# Redesigning a minibinder against a Rhodomicrobium tetratricopeptide repeat protein

The target was a tetratricopeptide repeat protein from Rhodomicrobium, possibly a single domain of it: MRFDTTAVRNDEAAGPDTAPLLRLADEMKAAGDSEAASRIYERVLQDQPHMNGVRTSLGQTMLDRDDASGALKHFRAGIEQNPDIIDNYIWAGKAYLALHQPRPARAMFEDALEKDSRSVDALNGLGVSLDSLRRHQEAQKAYVRALAVDTKNGAVRNNYGLSLALGGDFDRAIAELTPLASDEGLVGLKARQNLALAYGMKGDLVSAARYGKADYDDEAVRNDLRVYGSIERR

The starting minibinder was: MEWYFFADKKAIKLIMKIIKILLQLVLDVNKIVDKNDELSEEEKKEAKKEFQKKAGEIFWKLVKKIEENSEEED

Modelled complex:
């Protein structure tokens, strides 16, 4: 057993024994092993409960595992321990959204915006919360504010376009989303899904199907119809 | 994070399957209409247009219903 006052360095966030462990946990999280990463983060927090970065990482791994309730407990603990750190409010808001609780989510993002009125993440989260409450025009104002700060943010543009479609403004939704559809990453995938929705709600089912999965042929659609009942039992 | 109710993969999958089902139905109805020798070309065009409009309205209602169910939490 060893307690070394020189190794302790009382005010340091991560000691030499902790840093390699956190690197391993971060690698496991990045590799998709969120359960193993969670265990390591939990052990670190047991000994060092005020490491906000570790608490945030733990909450994120719990969200990856569909444990939004557990994640929320950690993000709220982060708020109690560090009430001025905006990220804790943003992540609590995201956890509330994962729990389908848009009213407390909205409150968390509003609290974050009181601390930084130009936070793109908080403005985006506020917009998503308002869309979940079916307050689409108010959501659109939040997204426009976010895009005024970060004009090229593809994730916010996707949410803005979806909000326009849900609010019935299909032509503007299509105009905002179409430039994103060629992106090969998540931004493009979401844009094509949102375009499929916007075109479908407009009544243009051909374009909707093209964007939803343009490589589907007539045989693939008929096959899906034959297995329709089994899909509902997944 | 860009989370909203359509971030749920199950809901997105359902919506995309609804699009595919409705499109196939429209295409099948169009074939039946086109083969009906009792209709003029203008009547065929109008029947196809009307059915496509109704399919879009059905899709809109289904999407709104899915949206409403995702907001049952206070």
């Amino acid at each position: 057993m060893r307690f070394d006052t020189t190794a302790v360095r009382n005010d340091e966030a991560a000691g030499p024994d902790t840093a390699p462990l956190l690197r391993l946990a971060d690698e496991m999280k990045a590799a998709g092993d969120s359960e193993a990463a969670s265990r390591i983060y939990e052990r670190v927090l047991q000994d060092q409960p005020h490491m906000n970065g570790v608490r945030t990482s733990l909450g994120q791994t719990m969200l990856d595992r569909d444990d939004a309730s557990g994640a929320l407990k950690h993000f709220r603990a982060g708020i109690e321990q560090n009430p001025d750190i905006i990220d804790n409010y943003i992540w609590a808001g995201k956890a509330y959204l994962a729990l389908h609780q848009p009213r407390p989510a909205r409150a968390m993002f509003e609290d974050a915006l009181e601390k930084d009125s130009r936070s793109v993440d908080a403005l985006n989260g506020l917009g998503v919360s308002l869309d979940s409450l079916r307050r689409h025009q108010e959501a659109q104002k939040a997204y426009v504010r976010a895009l005024a700060v970060d004009t090229k943010n593809g994730a916010v543009r996707n949410n803005y376009g979806l909000s326009l479609a849900l609010g019935g403004d299909f032509d503007r939704a299509i105009a905002e989303l179409t430039p994103l559809a060629s992106d090969e990453g998540l931004v493009g995938l979401k844009a094509r899904q949102n375009l499929a929705l916007a075109y479908g709600m407009k009544g243009d089912l051909v374009s909707a199907a093209r964007y939803g999965k343009a490589d589907y042929d007539d045989e693939a659609v008929r096959n899906d119809l034959r297995v329709y009942g089994s899909i509902e039992r997944r | 994070m860009e989370w909203y109710f359509f971030a749920d993969k199950k809901a997105i999958k359902l919506i995309m399957k609804i699009i595919k089902i409705l499109l196939q139905l429209v295409l099948d109805v169009n074939k039946i209409v086109d083969k009906n020798d009792e209709l003029s070309e203008e009547e065929k065009k109008e029947a196809k247009k009307e059915f496509q409009k109704k399919a879009g309205e059905i899709f809109w209602k289904l999407v709104k219903k899915i949206e409403e169910n995702s907001e049952e939490e206070d």

All structures and changes in binding described here were computational predictions, and none was checked by experiment.

## The binder's two helices and their flanking loops

The first variant combined E2->H, I21->Y and G56->E, and ranked far worse than the starting design, which remained the parent sequence. In the binder, loop residue E2 had rested against target A155, I21 in the first helix against Y228, and G56 in the second helix had grazed G200 and G203. The variant could not be placed reliably on the target. Glycine often marks a spot with little room, so glutamate may have crowded position 56.

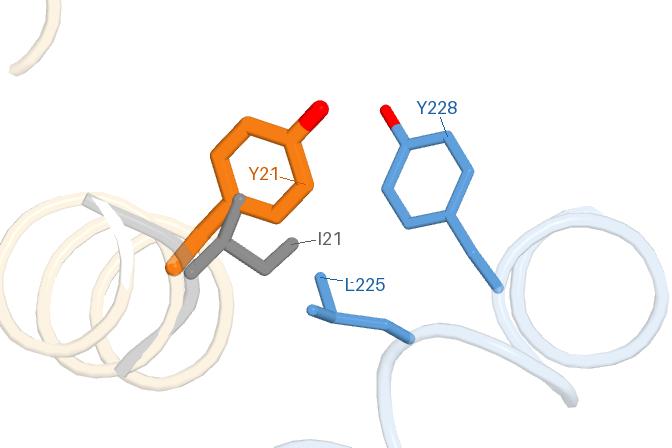
I21->Y near target L225 and Y228, overlaid on the earlier pose, with the old side chain gray, the new one orange and target residues blue. Here and below, any dashes link polar atoms that lie close in one sampled model; the text counts only contacts that most of the models share.

With E2->F and E68->D, the ranking was essentially unchanged. The binder shifted, F2 only brushed target V128 in place of A155, and D68 lost a faint contact with target R134. Neither glutamate seemed essential, and the parent sequence was kept.

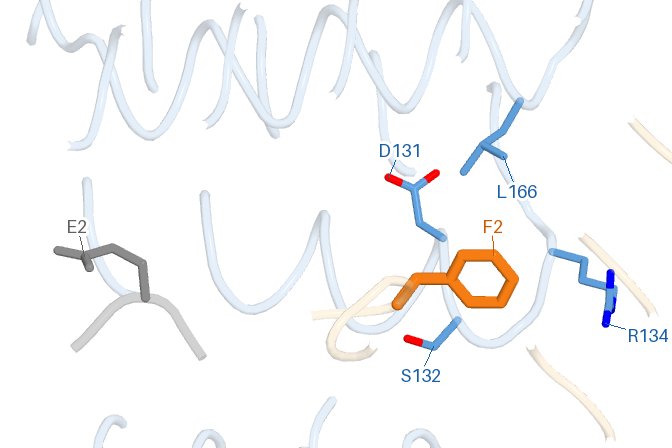
E2->F with target D131, S132, R134 and L166, the old binder overlaid on the new pose.

I15->V and L22->D, both in the first helix, together ranked worse and left the binding mode uncertain. Binder I15 had only skimmed target L197, whereas L22 had lain against L205. Aspartate was the likelier liability, since it brings a charge to a hydrophobic contact and favors helices less than leucine does.

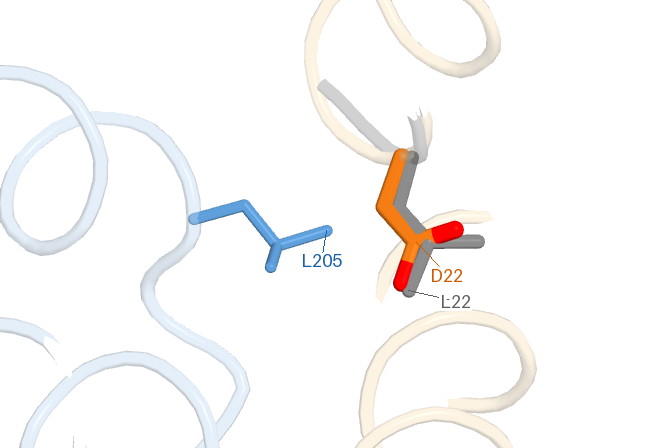
L22->D beside target L205, with the variant overlaid on the earlier pose.

A variant carrying I12->L, Q52->Y and W60->L ranked far worse. In the parent sequence, I12 met target Q193, Q52 hydrogen-bonded to the G203 backbone, and W60 covered F170 and M201. No dependable pose emerged. Leucine may have been too small to replace the broad tryptophan ring, but all three substitutions altered contact sites.

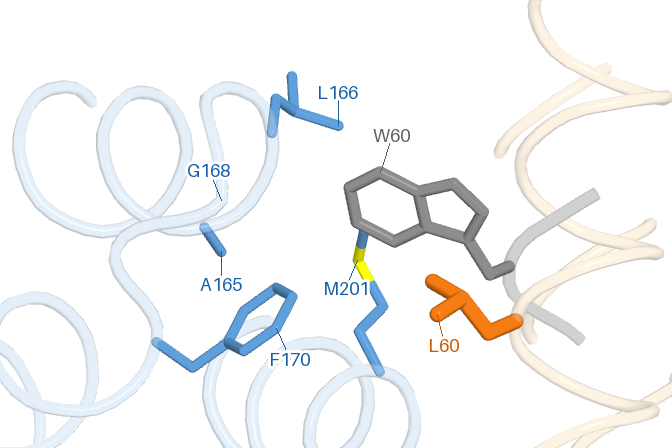
W60->L among target A165, L166, G168, F170 and M201.

Pairing G56->W with E71->Q also ranked far worse, again without a credible bound structure. Glutamine could not preserve the salt bridge from binder E71 to target R134, and tryptophan put a large ring where glycine had faced target G200 and G203. Both replacements of G56 appeared in much poorer variants, consistent with a tight space, though neither was tested alone.

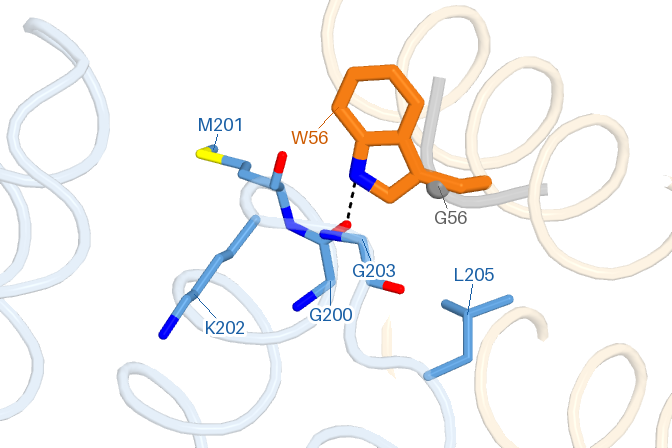
G56->W facing target G200, M201, K202, G203 and L205.

E2->D with I19->L ranked level with the parent sequence. Binder D2 gave up target A155 for a light touch on L186. In the first helix, L19 kept target A196 and A208 but lost A209, while binder M16 gained D215 and L27 gained Y228. This small-residue surface apparently accepted either aliphatic isomer, but the substitutions were not carried forward.

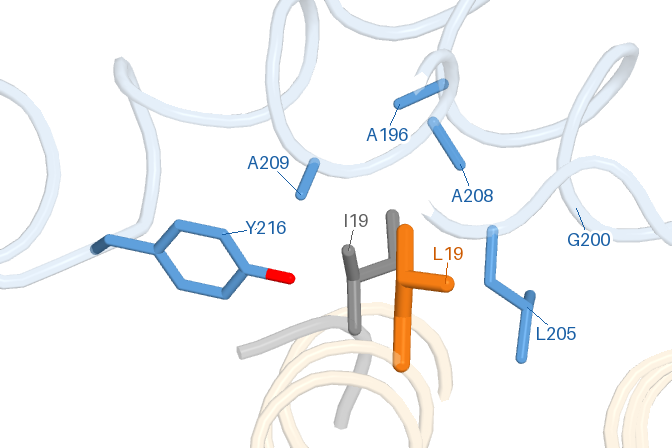
I19->L with target A196, G200, L205, A208, A209 and Y216.

The combination M1->F, I21->F and L22->V ranked worse, and its position on the target was unresolved. Binder M1 had been only loosely near target K94 and D121, while I21 and L22 had engaged Y228 and L205. A ring at 21 may have fitted poorly, as tyrosine might have earlier, or the shorter valine may have fallen short of L205.

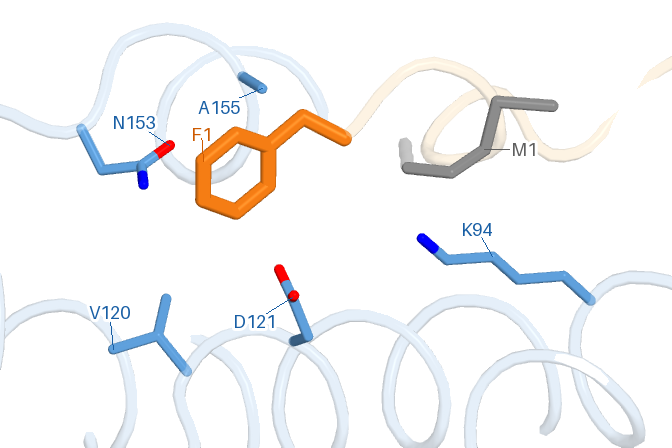
M1->F near target K94, V120, D121, N153 and A155.

Q52->L and D74->E made no appreciable difference to the ranking. In a shifted pose, binder L52 traded the hydrogen bond to the target G203 backbone for hydrophobic contact with L205. The longer acid at the binder's C terminus formed a salt bridge with target R103. Gains and losses may have balanced, and the starting design remained the parent sequence.

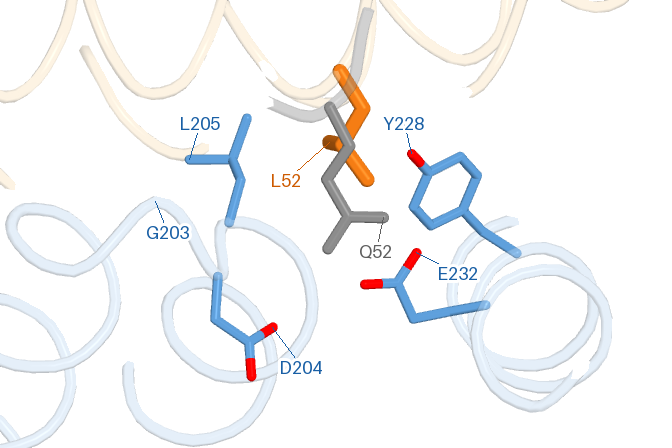
Q52->L with target G203, D204, L205, Y228 and E232.

## The target's M201 and L205 surfaces

The variant with W60->Y and N69->E ranked far better and became the parent sequence. In the second helix, Y60 covered target F170 and M201 as tryptophan had, while position 69 had no lasting target contact before or after. The binder repositioned, bringing its W3 against target V128 and its M16 against Y216. The smaller ring may have let it settle more favorably, although an indirect contribution from E69 could not be excluded.

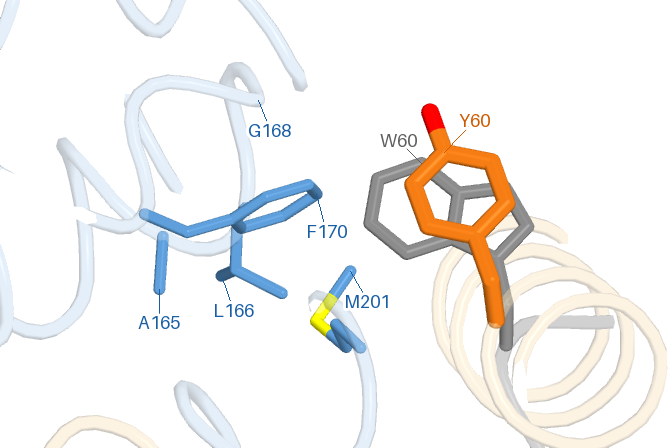
W60->Y among target A165, L166, G168, F170 and M201.

Adding Q24->E, F59->L and E71->N produced a variant that ranked better, and all three were retained. Binder L59 kept target G200 and M201 but released L197. N71 exchanged the salt bridge with target R134 for contact with S132, including a hydrogen bond to its backbone. Position 24, previously free of steady contacts, now placed an acid near target D224, normally an unfavorable pairing.

Elsewhere, binder K20 lost target Y216, F6 gained L166, and Y60 reached G168 and hydrogen-bonded to the L166 backbone. A slimmer neighbor at 59 may have helped the tyrosine seat itself, but no substitution was isolated.

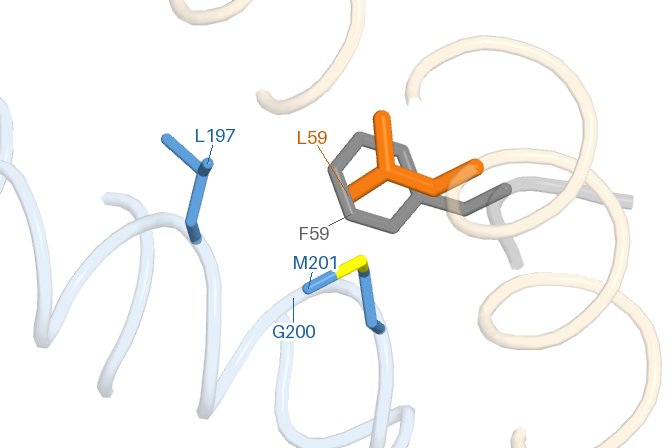
F59->L against target L197, G200 and M201.

K20->I together with L23->I ranked worse than this new parent sequence. In the first helix, K20 had formed a salt bridge with target D218 and touched V221, whereas I20 met L225. Position 23 moved from target L205 to A209. Binder I19 also lost A208, L22 lost L205, and Q52 lost a hydrogen bond to Y228. Removing the charge and branching both side chains near the backbone may have disturbed the whole helix face.

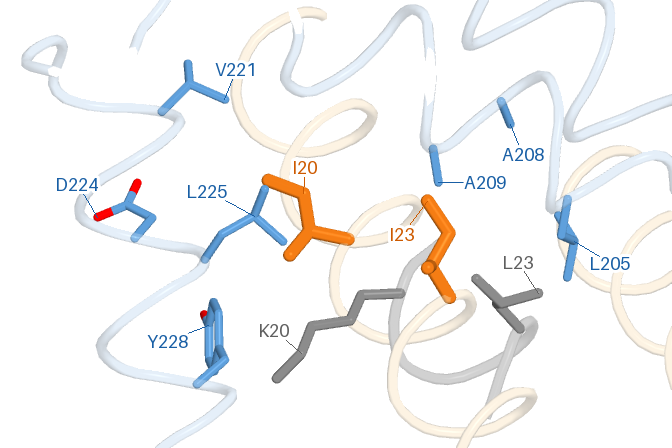
K20->I and L23->I with target L205, A208, A209, V221, D224, L225 and Y228.

The ranking held steady for E24->N and E73->V, so neither was kept. Binder N24 removed the like-charge pairing with target D224 and scarcely contacted it. In the tail, a glancing contact with target L99 and H100 gave way to one with R103. The apparent repulsion at 24 had probably cost little.

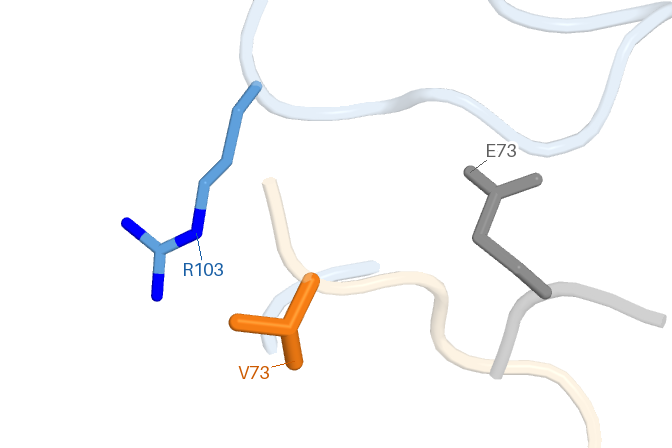
E73->V near target R103, the old binder overlaid on the new pose.

## The N-terminal loop and the second helix

Y4->F and I19->F gave a variant that ranked far worse. Binder Y4 had only grazed target K190, while F4, in an altered pose, spread across A155, N158, L186, V187 and K190. F19 still met target A196 and A208, but binder K20 lost V221 and L22 lost L205. A ring at 19, bulkier than the tolerated leucine, may have pushed the helix out of place. The added loop contacts did not make a better design.

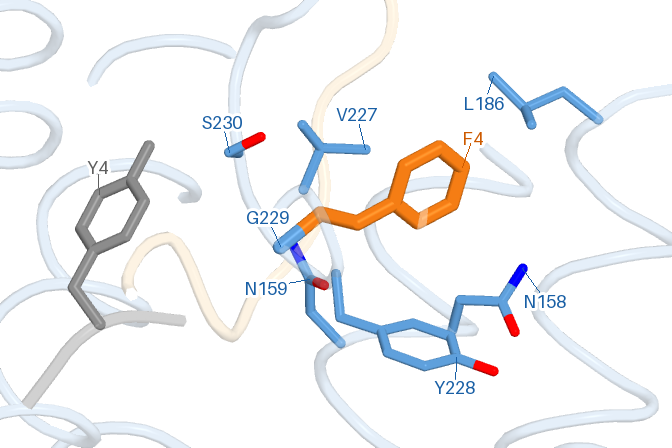
Y4->F with target N158, N159, L186, V227, Y228, G229 and S230, the old binder overlaid on the new pose.

Combining F6->Y, Q52->E and Y60->K ranked worse. Binder Y6 left the hydrophobic target residues L162 and L166, and E52 swapped a hydrogen bond to Y228 for contact with V206. K60 reached target K202, abandoning tyrosine's contacts with L166, G168, F170 and M201 and its hydrogen bond to the backbone. The binder moved, and although its E67 gained a salt bridge with target R134, L23 lost L205 and L59 lost M201. The lost hydrophobic contacts probably outweighed the gains.

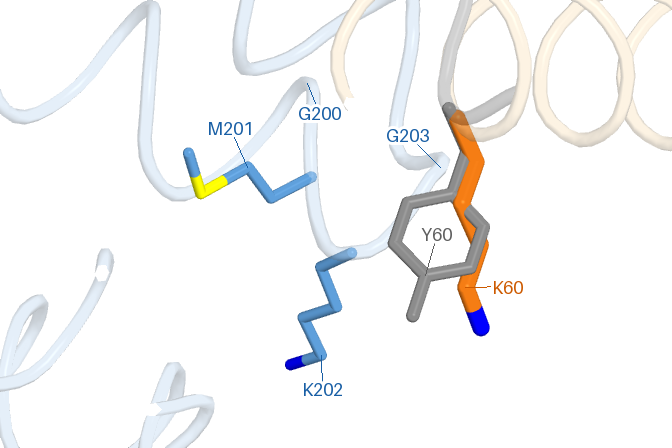
Y60->K near target G200, M201, K202 and G203, the old binder overlaid on the new pose.

F5->D with E67->G ranked better and was adopted as the parent sequence. Binder F5 had lain against target D131, S132, L162 and L166, whereas D5 formed a salt bridge with K190. G67 gave up contact with target R134 and a hydrogen bond to H136, and binder K64 and N71 lost H136 and S132, respectively.

As the pose changed, the backbone of binder E2 hydrogen-bonded to target N124 and N159, and W3 gained A155. A better-seated N-terminal loop plausibly repaid the losses along the second helix, though the two substitutions were not separated.

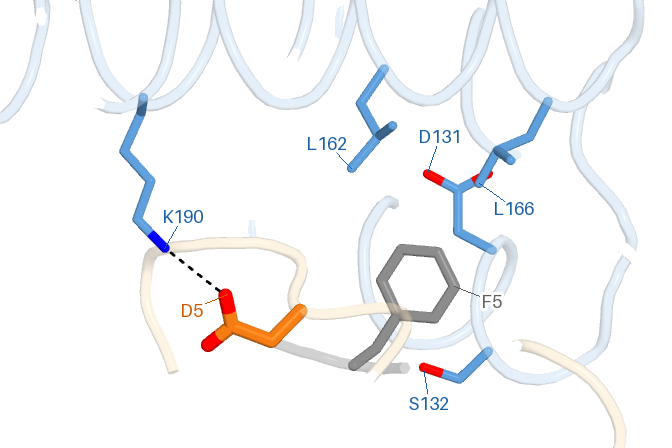
F5->D with target D131, S132, L162, L166 and K190.

The variant bearing W3->K and I15->A ranked far worse. Binder W3 had spanned target A155, N158, L186, V187 and K190, but K3 found no stable partner. Position 15 remained marginally in touch with target L197. In the shifted complex, binder E2 lost its backbone hydrogen bonds and Y4 lost V128, while I19 gained A196 and D74 paired with R103. The pattern suggested that tryptophan had anchored the loop, and that lysine suited a site containing K190 poorly.

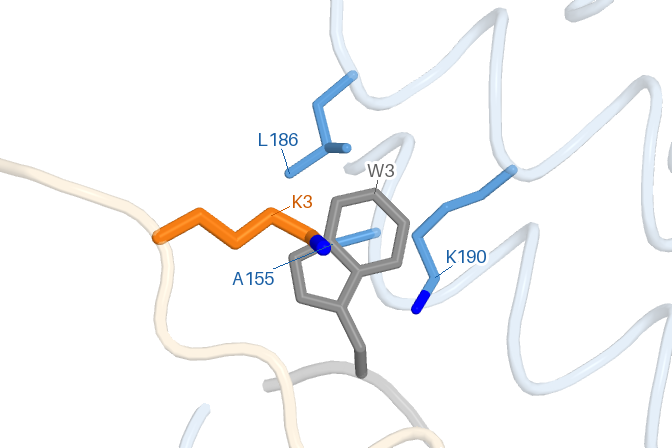
W3->K near target A155, L186 and K190, the old binder overlaid on the new pose.

N30->T plus Y60->F ranked far worse as well. Binder position 30 made no consistent target contact in either form. F60 still covered target F170 and M201 and touched G168, but it lost L166 and, lacking a hydroxyl, the hydrogen bonds to the L166 and G168 backbone. Binder I12 also lost Q193, and M16 lost L197 and Y216. This pointed to the hydroxyl as important, although threonine could have affected the first helix.

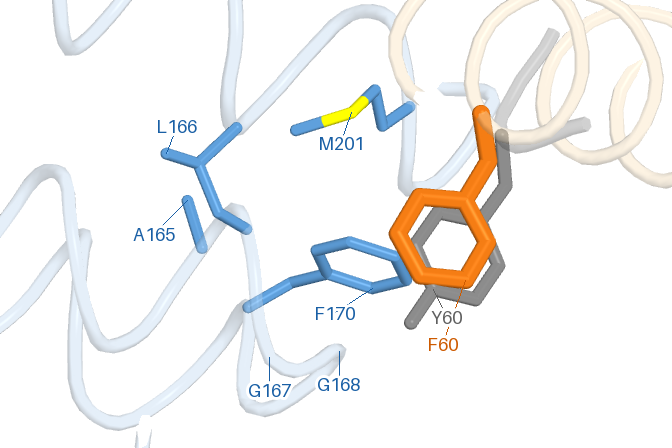
Y60->F among target A165, L166, G167, G168, F170 and M201.

With E24->R, Y60->S and E68->Q, the design ranked far worse. Binder R24 gained a salt bridge with target D224, and the Q68 backbone hydrogen-bonded to R134, which E68 had rested against. S60 hydrogen-bonded to the backbone of target G200 and M201, but lost tyrosine's ring contacts and its bonds to L166 and G168. The pose moved, with binder I15, L23 and Q52 finding new contacts while M16 lost Q193 and L197 and L23 lost L205. A hydroxyl apparently did not suffice without the ring to position it.

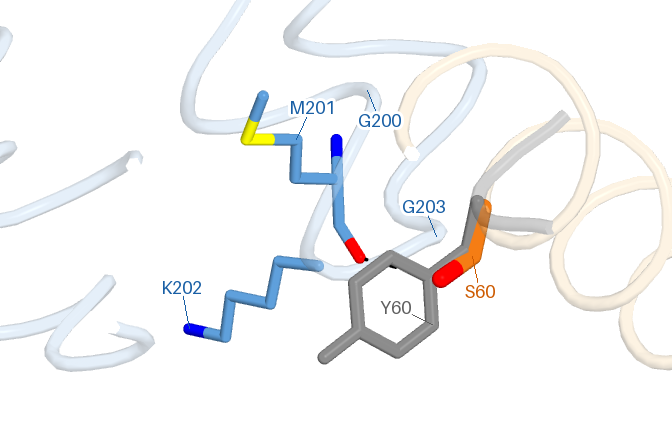
Y60->S near target G200, M201, K202 and G203, the old binder overlaid on the new pose.

## The interface as a whole

The best design carried F5->D, Q24->E, F59->L, W60->Y, E67->G, N69->E and E71->N. It ranked far better than the start and had a confidently predicted interface.

Its sequence was: MEWYDFADKKAIKLIMKIIKILLELVLDVNKIVDKNDELSEEEKKEAKKEFQKKAGEILYKLVKKIGEESNEED

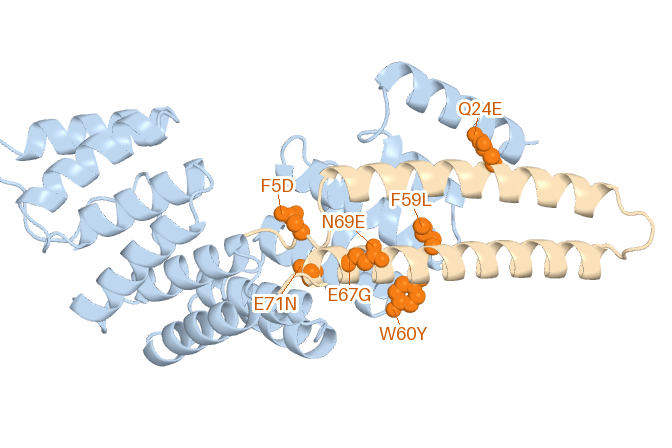
The final complex, with the target pale blue, the binder pale orange and side chains that differ from the start as orange spheres.

The predictions favored tyrosine at binder position 60, with its ring against target L166, F170 and M201 and hydrogen bonds to the L166 and G168 backbone. Beside it, L59 and V63 supplied aliphatic contact with M201. In the N-terminal loop, they favored tryptophan at 3 for the target patch around A155, L186 and V187, tyrosine at 4 along V128, D131 and N159, an acid at 5 for K190, and phenylalanine at 6 for L162, L166 and L197.

Along the first helix, the favored side chains were mostly nonaromatic and hydrophobic: I12 and M16 near target Q193, isoleucine or leucine at 19 against A208, and L22, L23 and V26 around L205. Binder K20 and L27 met target Y216 and Y228.

The substitutions to avoid, all inferred from combined variants, were large side chains at 56, rings at 19 or 21, aspartate or valine at 22, lysine at 3, and leucine, lysine, phenylalanine or serine at 60. New salt bridges at the interface's edge did not by themselves signal stronger predicted binding, and were best not gained at the expense of the aromatic anchors or the contact with target L205.